User: The target is the damage-inducible protein CinA from a Flavobacteriales bacterium.

Target sequence: MKILPKDLSKILLENKFTISVAESCSAGGISSCICSVPGSSTYFLGGIVAYSNLSKQRDLGVREEDIKKFSEVSDVVAKQMSLGVKRKFNSDFSISTTGYSGPDGLDVGKVFISISNPLETVVKKYDFKGSRQEITNQIIETSLQNLISEIKLFIFSNK

Starting nanobody, numbered sequentially along the chain: QVQLVESGGGLVQAGGSLRLSCAASESISSFYAIGWFRQAPGPEREFVATIFLRNGNTYYRNSVKGRFTISRDNAKNTVYLQMNNMKPEDTAVYYCAAQRRGALVTAEEYDYWGQGTQVTVSS

Co-folded model of the target and the binder:
């Protein structure tokens, strides 16, 4: 965990990239990890904790009909969240999380993580296991890993 | 009203070079991104290159990497596309486009478009 925010900091600073974050199930945990690195305000433009369907719609521009048709826990909604926050903050990259962290209900551990780079949006689906806190920690760690990996892939593909 | 005016198009032999200019009616630093798209007969407009005005980063379609260079001159409110080692498949109408938001650099996300300039590469 502590190494990932520092690795992210290095790659963002070296390339003069900026990021923004849209968090549902991760509940601000990604933002907190990013901000743990001194000087992160240079590349971290901000984030939105969109913990309700109203906030996804109002603040990120997620379409209500897509929530109704596909659920707020879907690749379609995750993509809209990452694009919405990228537009709101004018960042080079963005990441969004939406999912079920439990402990109650169906589909506990089902999470979508979406990353928008300047050219495209990539979403991945996960089935995390454990308690609510264990699932939340896995979401945060996986999100930072994916963000670093997507930035590295983007740099490699555009050399 | 934002206006983008392309110039520098024309006819060139394969292997030759052209430089396109995109003059903006306002400061280019007010935009998130300015880019070049092209449209050949039949297919939709395709992305060619973009420059992000905050940090100067550039991105290119794979088929033009190493041959084309996008650049800017803030004092002249102008973005350039230097096209070297041109090939017949580069023949198209080239469009300059600009956006103010941090959207993707796909054609549907650009708010302002020039009228286009024809580039023809003869073999």
């Amino acid at each position: 965990m502590k190494i990932l925010p520092k690795d992210l900091s290095k790659i963002l600073l070296e390339n003069k990239f900026t990021i923004s974050v849209a968090e549902s199930c991760s509940a601000g945990g990604i933002s907190s990890c990013i901000c743990s690195v001194p000087g992160s305000s240079t590349y971290f433009l901000g984030g939105i904790v969109a913990y309700s369907n109203l906030s996804k719609q109002r603040d990120l521009g997620v379409r209500e009909e897509d929530i109704k048709k596909f659920s707020e826990v879907s690749d379609v909604v995750a993509k809209q969240m990452s694009l919405g926050v990228k537009r709101k903050f004018n960042s080079d990259f963005s990441i969004s999380t939406t999912g079920y962290s439990g402990p109650d209900g169906l589909d506990v551990g089902k999470v979508f993580i979406s990353i928008s780079n300047p050219l495209e949006t990539v979403v991945k689906k996960y089935d995390f296991k454990g308690s609510r806190q264990e699932i939340t920690n896995q979401i945060i760690e996986t999100s930072l890993q994916n963000l670093i990996s997507e930035i590295k892939l983007f740099i490699f593909s555009n050399k | 009203q934002v206006q983008l005016v392309e110039s520098g198009g024309g006819l060139v032999q394969a292997g030759g070079s052209l430089r396109l200019s995109c003059a903006a009616s306002e400061s280019i630093s007010s935009f998130y991104a300015i880019g070049w798209f092209r449209q050949a007969p039949g297919p939709e407009r395709e992305f060619v290159a973009t420059i992000f005005l905050r940090n100067g980063n550039t991105y290119y379609r794979n088929s033009v990497k190493g041959r084309f260079t996008i650049s800017r001159d803030n004092a002249k409110n102008t973005v350039y596309l230097q096209m070297n080692n041109m090939k017949p498949e580069d023949t198209a109408v080239y469009y300059c486009a600009a956006q103010r938001r941090g959207a993707l650099v796909t054609a549907e996300e650009y708010d302002y478009w020039g009228q286009g300039t024809q580039v023809t590469v003869s073999s």

Model: All structures and binding effects here are computed, not measured.

User: In terms of binding, is R101T an improvement or a regression over the starting design?

Model: A predicted regression. The binder's Arg101, in CDR3, lies near the target's Arg87. Threonine removes that pairing of like charges, yet the variant has no reliable pose. The old contact does not explain the loss, and the starting design stays.

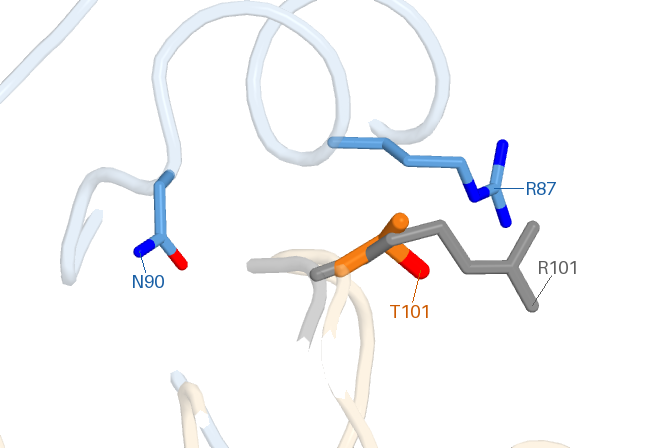
R101T near the target's Arg87 and Asn90, with the old side chain gray, the new one orange and target residues blue. The close-ups each come from a single predicted structure, whose polar contacts are dashed; the text goes by what most predictions agree on, which may be fewer bonds.

User: What is the expected binding outcome of Y32H with Q99E?

Model: Probably diminished binding. The binder's Tyr32, in CDR1, hydrogen-bonds to the target's Lys86 and rests against Asn90, while its Gln99 in CDR3 has no steady partner. The variant cannot be placed with confidence. Histidine may be too short to replace tyrosine, though the new charge at 99 could also matter.

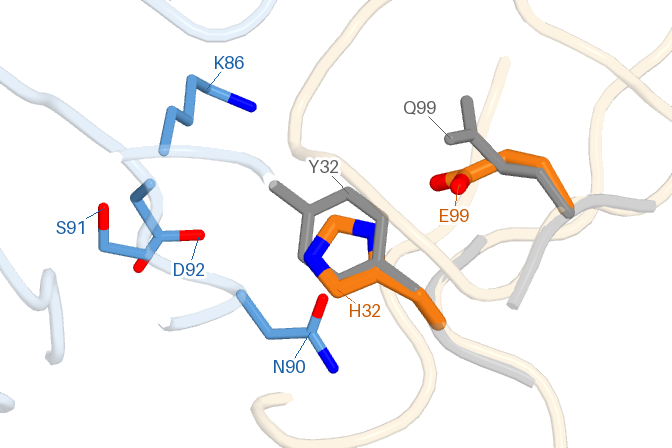
Y32H and Q99E overlaid on the earlier pose, with the target's Lys86, Asn90 and Asp92.

User: I'm deciding whether to order Y59H with R101G. Does it bind better or worse than the best design so far?

Model: Much worse, by prediction. The binder's Tyr59, in CDR2, leans on the target's Phe154 and Asn158. Histidine offers a smaller ring there, and glycine at 101 may loosen CDR3. No dependable pose emerges, and either change could be responsible.

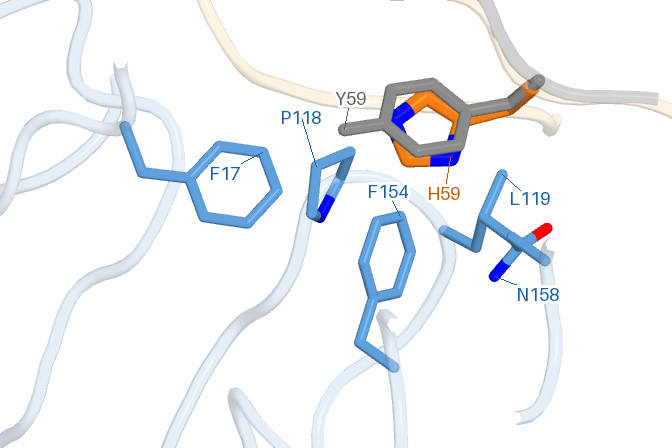
Y59H overlaid on the earlier pose, near the target's Phe154 and Asn158.

User: Is Y59K with L104E harmful or helpful?

Model: Very harmful, the predictions suggest, leaving no trustworthy pose. The binder loses both its ring at 59 and its CDR3 Leu104, which sits against the target's Leu83, Leu119 and Glu120. Charges may suit these partly nonpolar surfaces poorly, and glutamate could repel the target's Glu120.

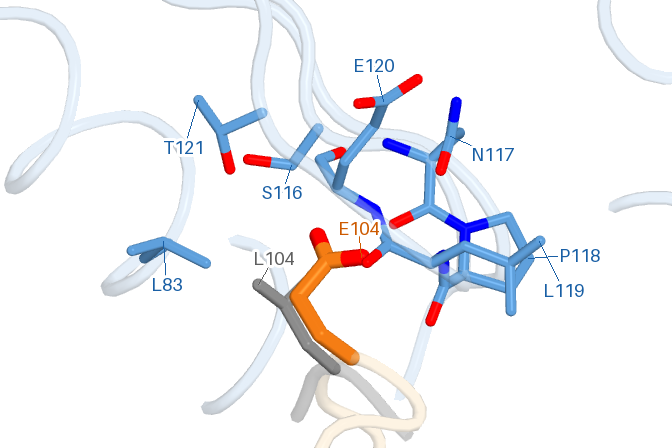
L104E overlaid on the earlier pose, among the target's Leu83, Leu119 and Glu120.

User: Categorise R54M with A103D: affinity-enhancing, affinity-reducing or affinity-neutral.

Model: Strongly affinity-reducing, as computed, with an uncertain pose. The binder's Arg54, in CDR2, forms a salt bridge with the target's Asp92 and hydrogen-bonds to Thr18 and the Asn90 backbone. Methionine cannot replace those bonds. Aspartate also adds bulk and charge at CDR3 position 103, where the binder's backbone bonds to the target's Lys86.

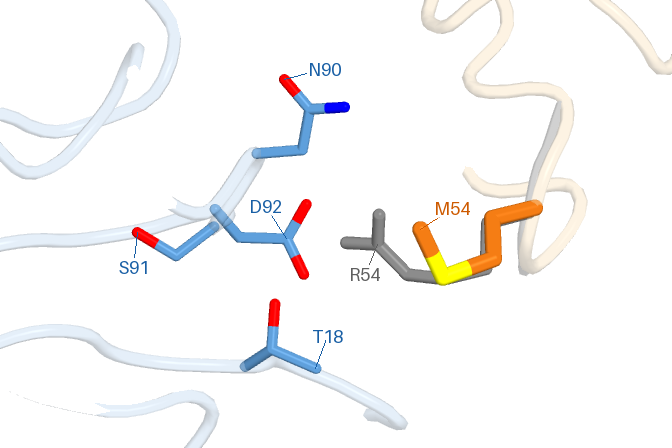
R54M overlaid on the earlier pose, beside the target's Thr18, Asn90 and Asp92.

User: Does Y32G with R100K make this binder stickier?

Model: No, it is predicted to be far less sticky, and its placement is unresolved. Glycine removes the binder side chain that reaches the target's Lys86 and Asn90. The binder's Arg100, in CDR3, only grazes that Asn90, and lysine keeps its charge. Losing tyrosine therefore seems the likelier cause, though the pair cannot establish that.

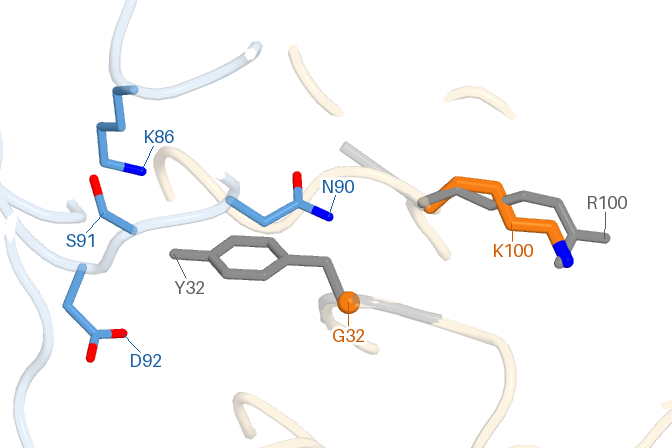
Y32G and R100K overlaid on the earlier pose, with the target's Lys86, Asn90 and Asp92.

User: Is R54L with T106M an improvement or a regression?

Model: A regression in predicted binding, without a convincing pose. Leucine, like methionine, cannot supply the salt bridge from binder position 54 to the target's Asp92. The binder's Thr106, in CDR3, only brushes the target's Leu119, so methionine's effect there is unclear. The starting design remains the best so far.

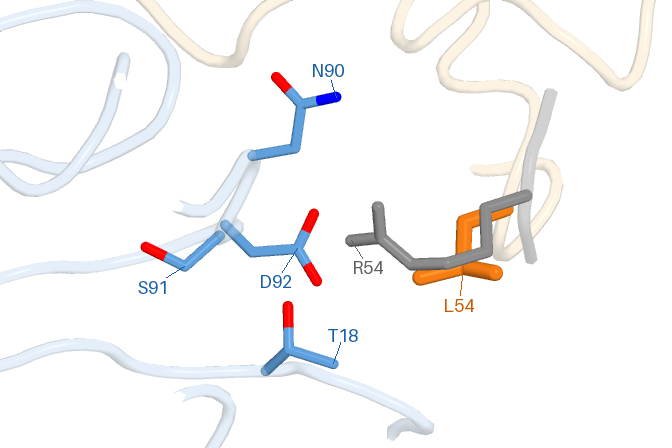
R54L beside the target's Thr18, Asn90 and Asp92.

User: What should I expect from Y59W with L104Q?

Model: Probably improved binding. The binder's Trp59 keeps tyrosine's contacts with the target's Phe154 and Asn158, and its larger ring also reaches Phe17. The binder's Gln104 retains leucine's neighbours and adds the target's Pro118. Its amide hydrogen-bonds to the target's Thr121 and the backbones of Asn117 and Glu120, suggesting a site with polar groups that leucine cannot satisfy.

The binder's Arg101 also gains a bond to the target's Lys88 backbone. Neither substitution can take sole credit, and both carry forward.

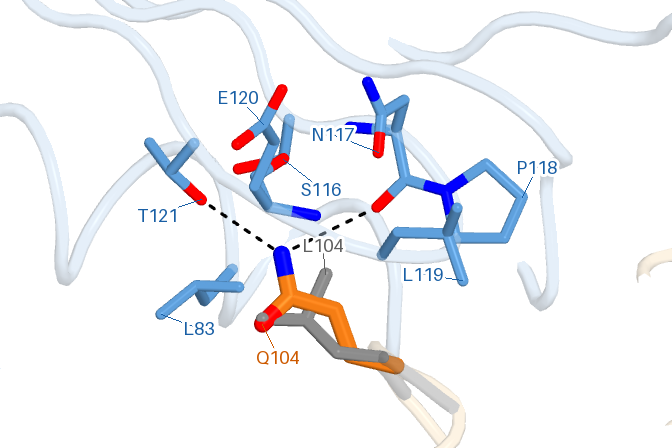
L104Q among the target's Leu83, Asn117, Glu120 and Thr121.

User: If I order Q104K on that background, does it bind better or worse?

Model: Predicted binding drops sharply, and the pose becomes unreliable. Glutamine at binder position 104 can both donate and accept hydrogen bonds along the target's strand around Thr121. Lysine only donates, and brings a charge next to the target's Leu83 and Leu119, which plausibly spoils the fit.

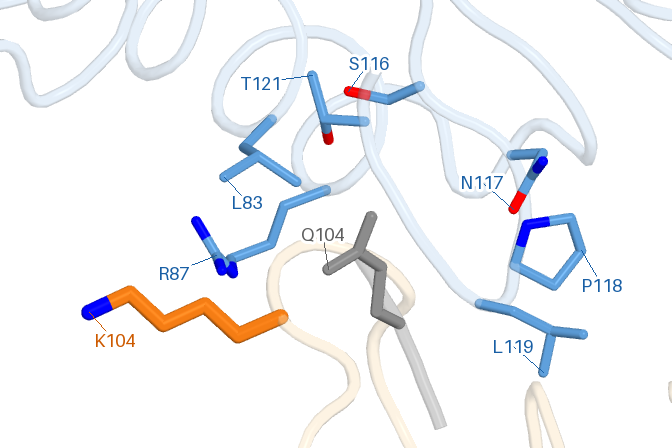
Q104K overlaid on the earlier pose, near the target's Leu83, Leu119 and Thr121.

User: Is Q104Y harmful or helpful?

Model: Very harmful, according to the prediction, which yields no credible pose. A rigid ring is probably too bulky for the space between the target's Leu83 and Glu120, and one hydroxyl is unlikely to reproduce the amide's bonds. The binder keeps Gln104.

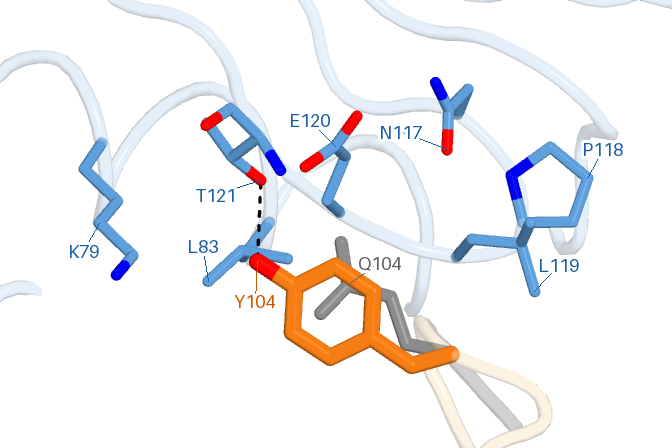
Q104Y near the target's Leu83, Glu120 and Thr121.

User: How would you categorise V105L with E109W for affinity?

Model: Affinity-enhancing, as modelled. In CDR3, the binder's Leu105 preserves valine's backbone bond to the target's Pro118 and adds packing against Pro118 and Leu119. The binder's Trp109 trades glutamate's salt bridge for direct packing against the target's Arg87, and an arginine's flat end suits an aromatic ring.

Elsewhere, the binder's Tyr32 switches its hydrogen bond from the target's Lys86 to Asp92, and its Trp59 loses the target's Phe17. Added packing may outweigh the lost salt bridge, but the two substitutions' shares are unknown. Both are kept.

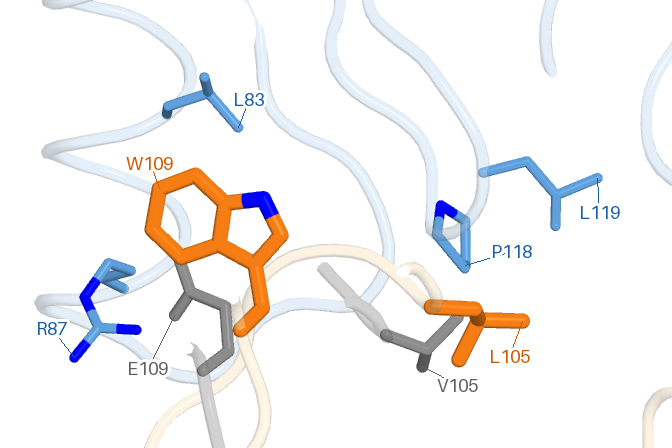
V105L and E109W with the target's Leu83, Arg87, Pro118 and Leu119.

User: Does Y32E make it stickier?

Model: No, far less sticky in the prediction. The binder's Tyr32 lies against the target's Asn90 and hydrogen-bonds to Asp92, whereas glutamate hardly meets Asn90. The pose shifts, and the binder's Phe52 and Asn55 lose the target's Pro118 and Lys16, respectively. Repulsion from Asp92 may contribute, but the histidine and glycine variants hint that losing tyrosine is itself costly.

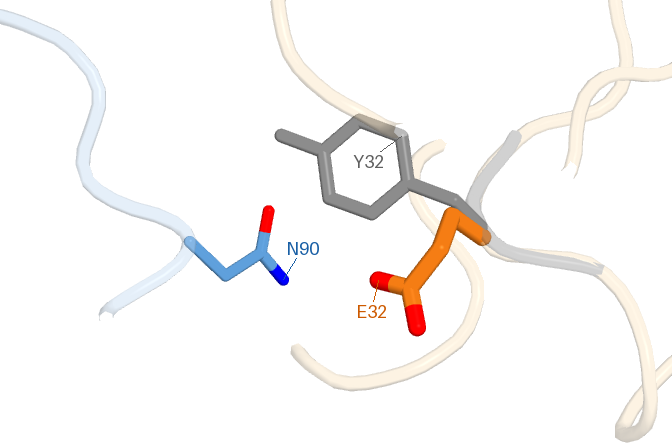
Y32E near the target's Asn90, with the old binder overlaid on the new pose.

User: Is N55F an improvement or a regression over the best design so far?

Model: A predicted improvement. The binder's Asn55, in CDR2, touches the target's Lys16 and hydrogen-bonds to its backbone and to Asp92. Phenylalanine gives up both bonds but stays against Lys16, whose long carbon chain can support a ring. The binder's Asn57 picks up a bond to the target's Lys16 backbone, and its framework Lys65 gains one to the Lys159 backbone, perhaps compensating. Phe55 carries forward.

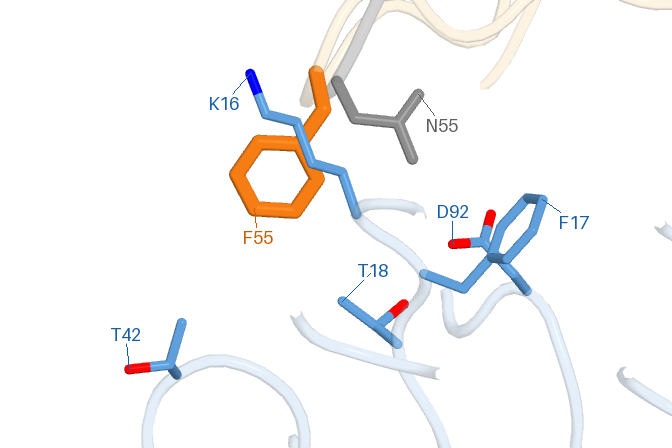
N55F near the target's Lys16, Phe17 and Asp92.

User: What is the expected outcome of F52L with A103Y?

Model: Probably much diminished binding. The binder's Phe52, in CDR2, rests on the target's Pro118, while leucine loses that contact and only skims Asp92. The binder's Tyr103 keeps alanine's backbone bond to the target's Lys86 and its contact with Arg87. However, the binder's Trp109 loses that arginine, possibly crowded out, and its Asn57 and Thr58 lose hydrogen bonds. Both substitutions may contribute.

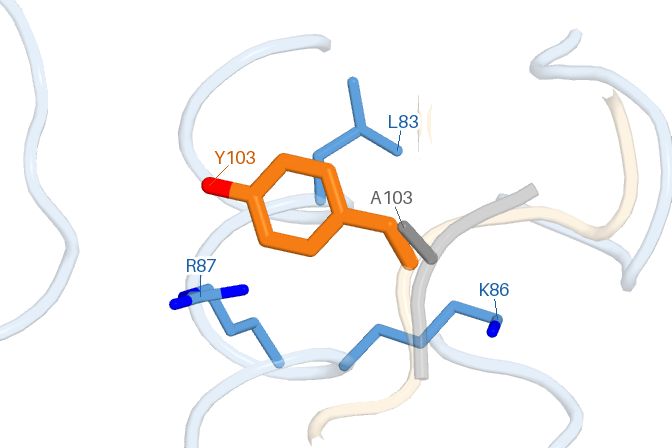
A103Y beside the target's Leu83, Lys86 and Arg87.

User: Would A103F alone bind better or worse, if I order it?

Model: Much worse, by prediction, with no well-defined pose. The binder's Ala103 sits close against the target's helix at Lys86 and Arg87. Together with the aspartate and tyrosine variants, this single change suggests there is little room for more than a methyl group. Alanine stays.

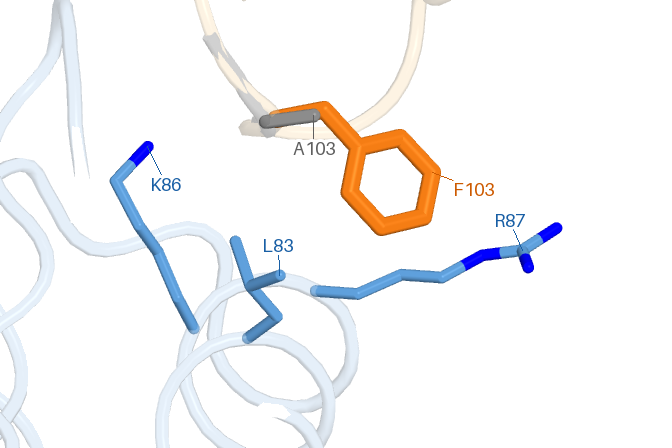
A103F beside the target's Leu83, Lys86 and Arg87.

User: Is F55M harmful or helpful?

Model: Helpful, as computed. Where the binder's Phe55 touches the target's Lys16, methionine lies against Phe17 and Pro118, a nonpolar patch its flexible chain may fit better. The binder's Arg54 gains a salt bridge with the target's Asp92 and a bond to the Lys16 backbone, and its Phe52 reaches the target's Leu119. The binder's Asn57 loses hydrogen bonds and its Tyr32 leaves the target's Asn90, but the balance favors keeping Met55.

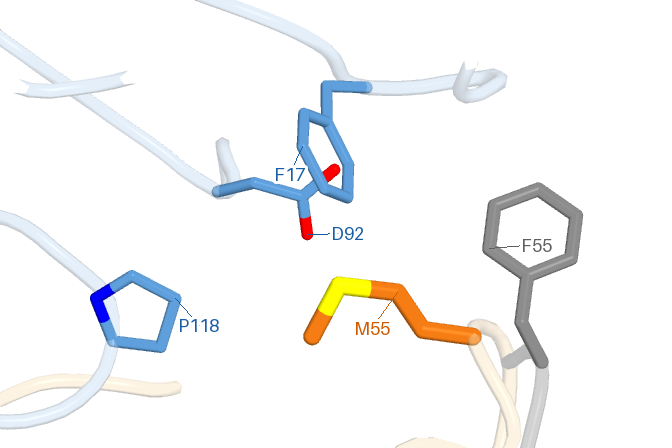
F55M near the target's Phe17, Asp92 and Pro118, with the old binder overlaid on the new pose.

User: Which design is best overall?

Model: The one from that round, which differs from the start by N55M, Y59W, L104Q, V105L and E109W. It is predicted to bind far better than the starting nanobody, with a confidently modelled interface.

Final sequence: QVQLVESGGGLVQAGGSLRLSCAASESISSFYAIGWFRQAPGPEREFVATIFLRMGNTWYRNSVKGRFTISRDNAKNTVYLQMNNMKPEDTAVYYCAAQRRGAQLTAEWYDYWGQGTQVTVSS

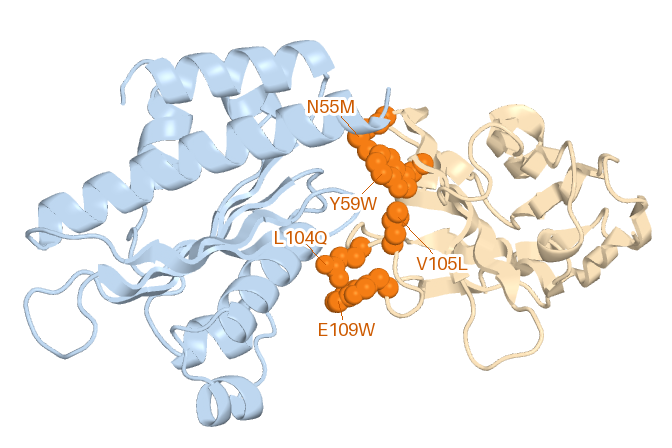
The whole final complex, with the target pale blue, the binder pale orange and side chains that differ from the start as orange spheres.

User: What does this target want from a binder?

Model: The predictions favor nonpolar coverage of the target's Phe17, Pro118 and Leu119, supplied by the binder's Phe52, Met55, Trp59 and Leu105. The target's Asp92 suits hydrogen-bond donors, here the binder's Tyr32 and positively charged Arg54.

Along the target's helix from Leu83 to Lys88, they favor a closely fitted CDR3. The binder's Arg101 and Gly102 make hydrogen bonds there, position 103 stays small, and Trp109 covers the target's Leu83 and Arg87, with the binder's Asp111 providing a salt bridge to that arginine. Binder position 104 suits a neutral amide that can bond to the target's Thr121.

Single substitutions argue against glutamate at binder position 32, threonine at 101, phenylalanine at 103, and lysine or tyrosine at 104. Less certainly, since the evidence comes from pairs, the predictions disfavor removing the binder's Arg54 or replacing its rings at 52 and 59 with smaller or charged side chains.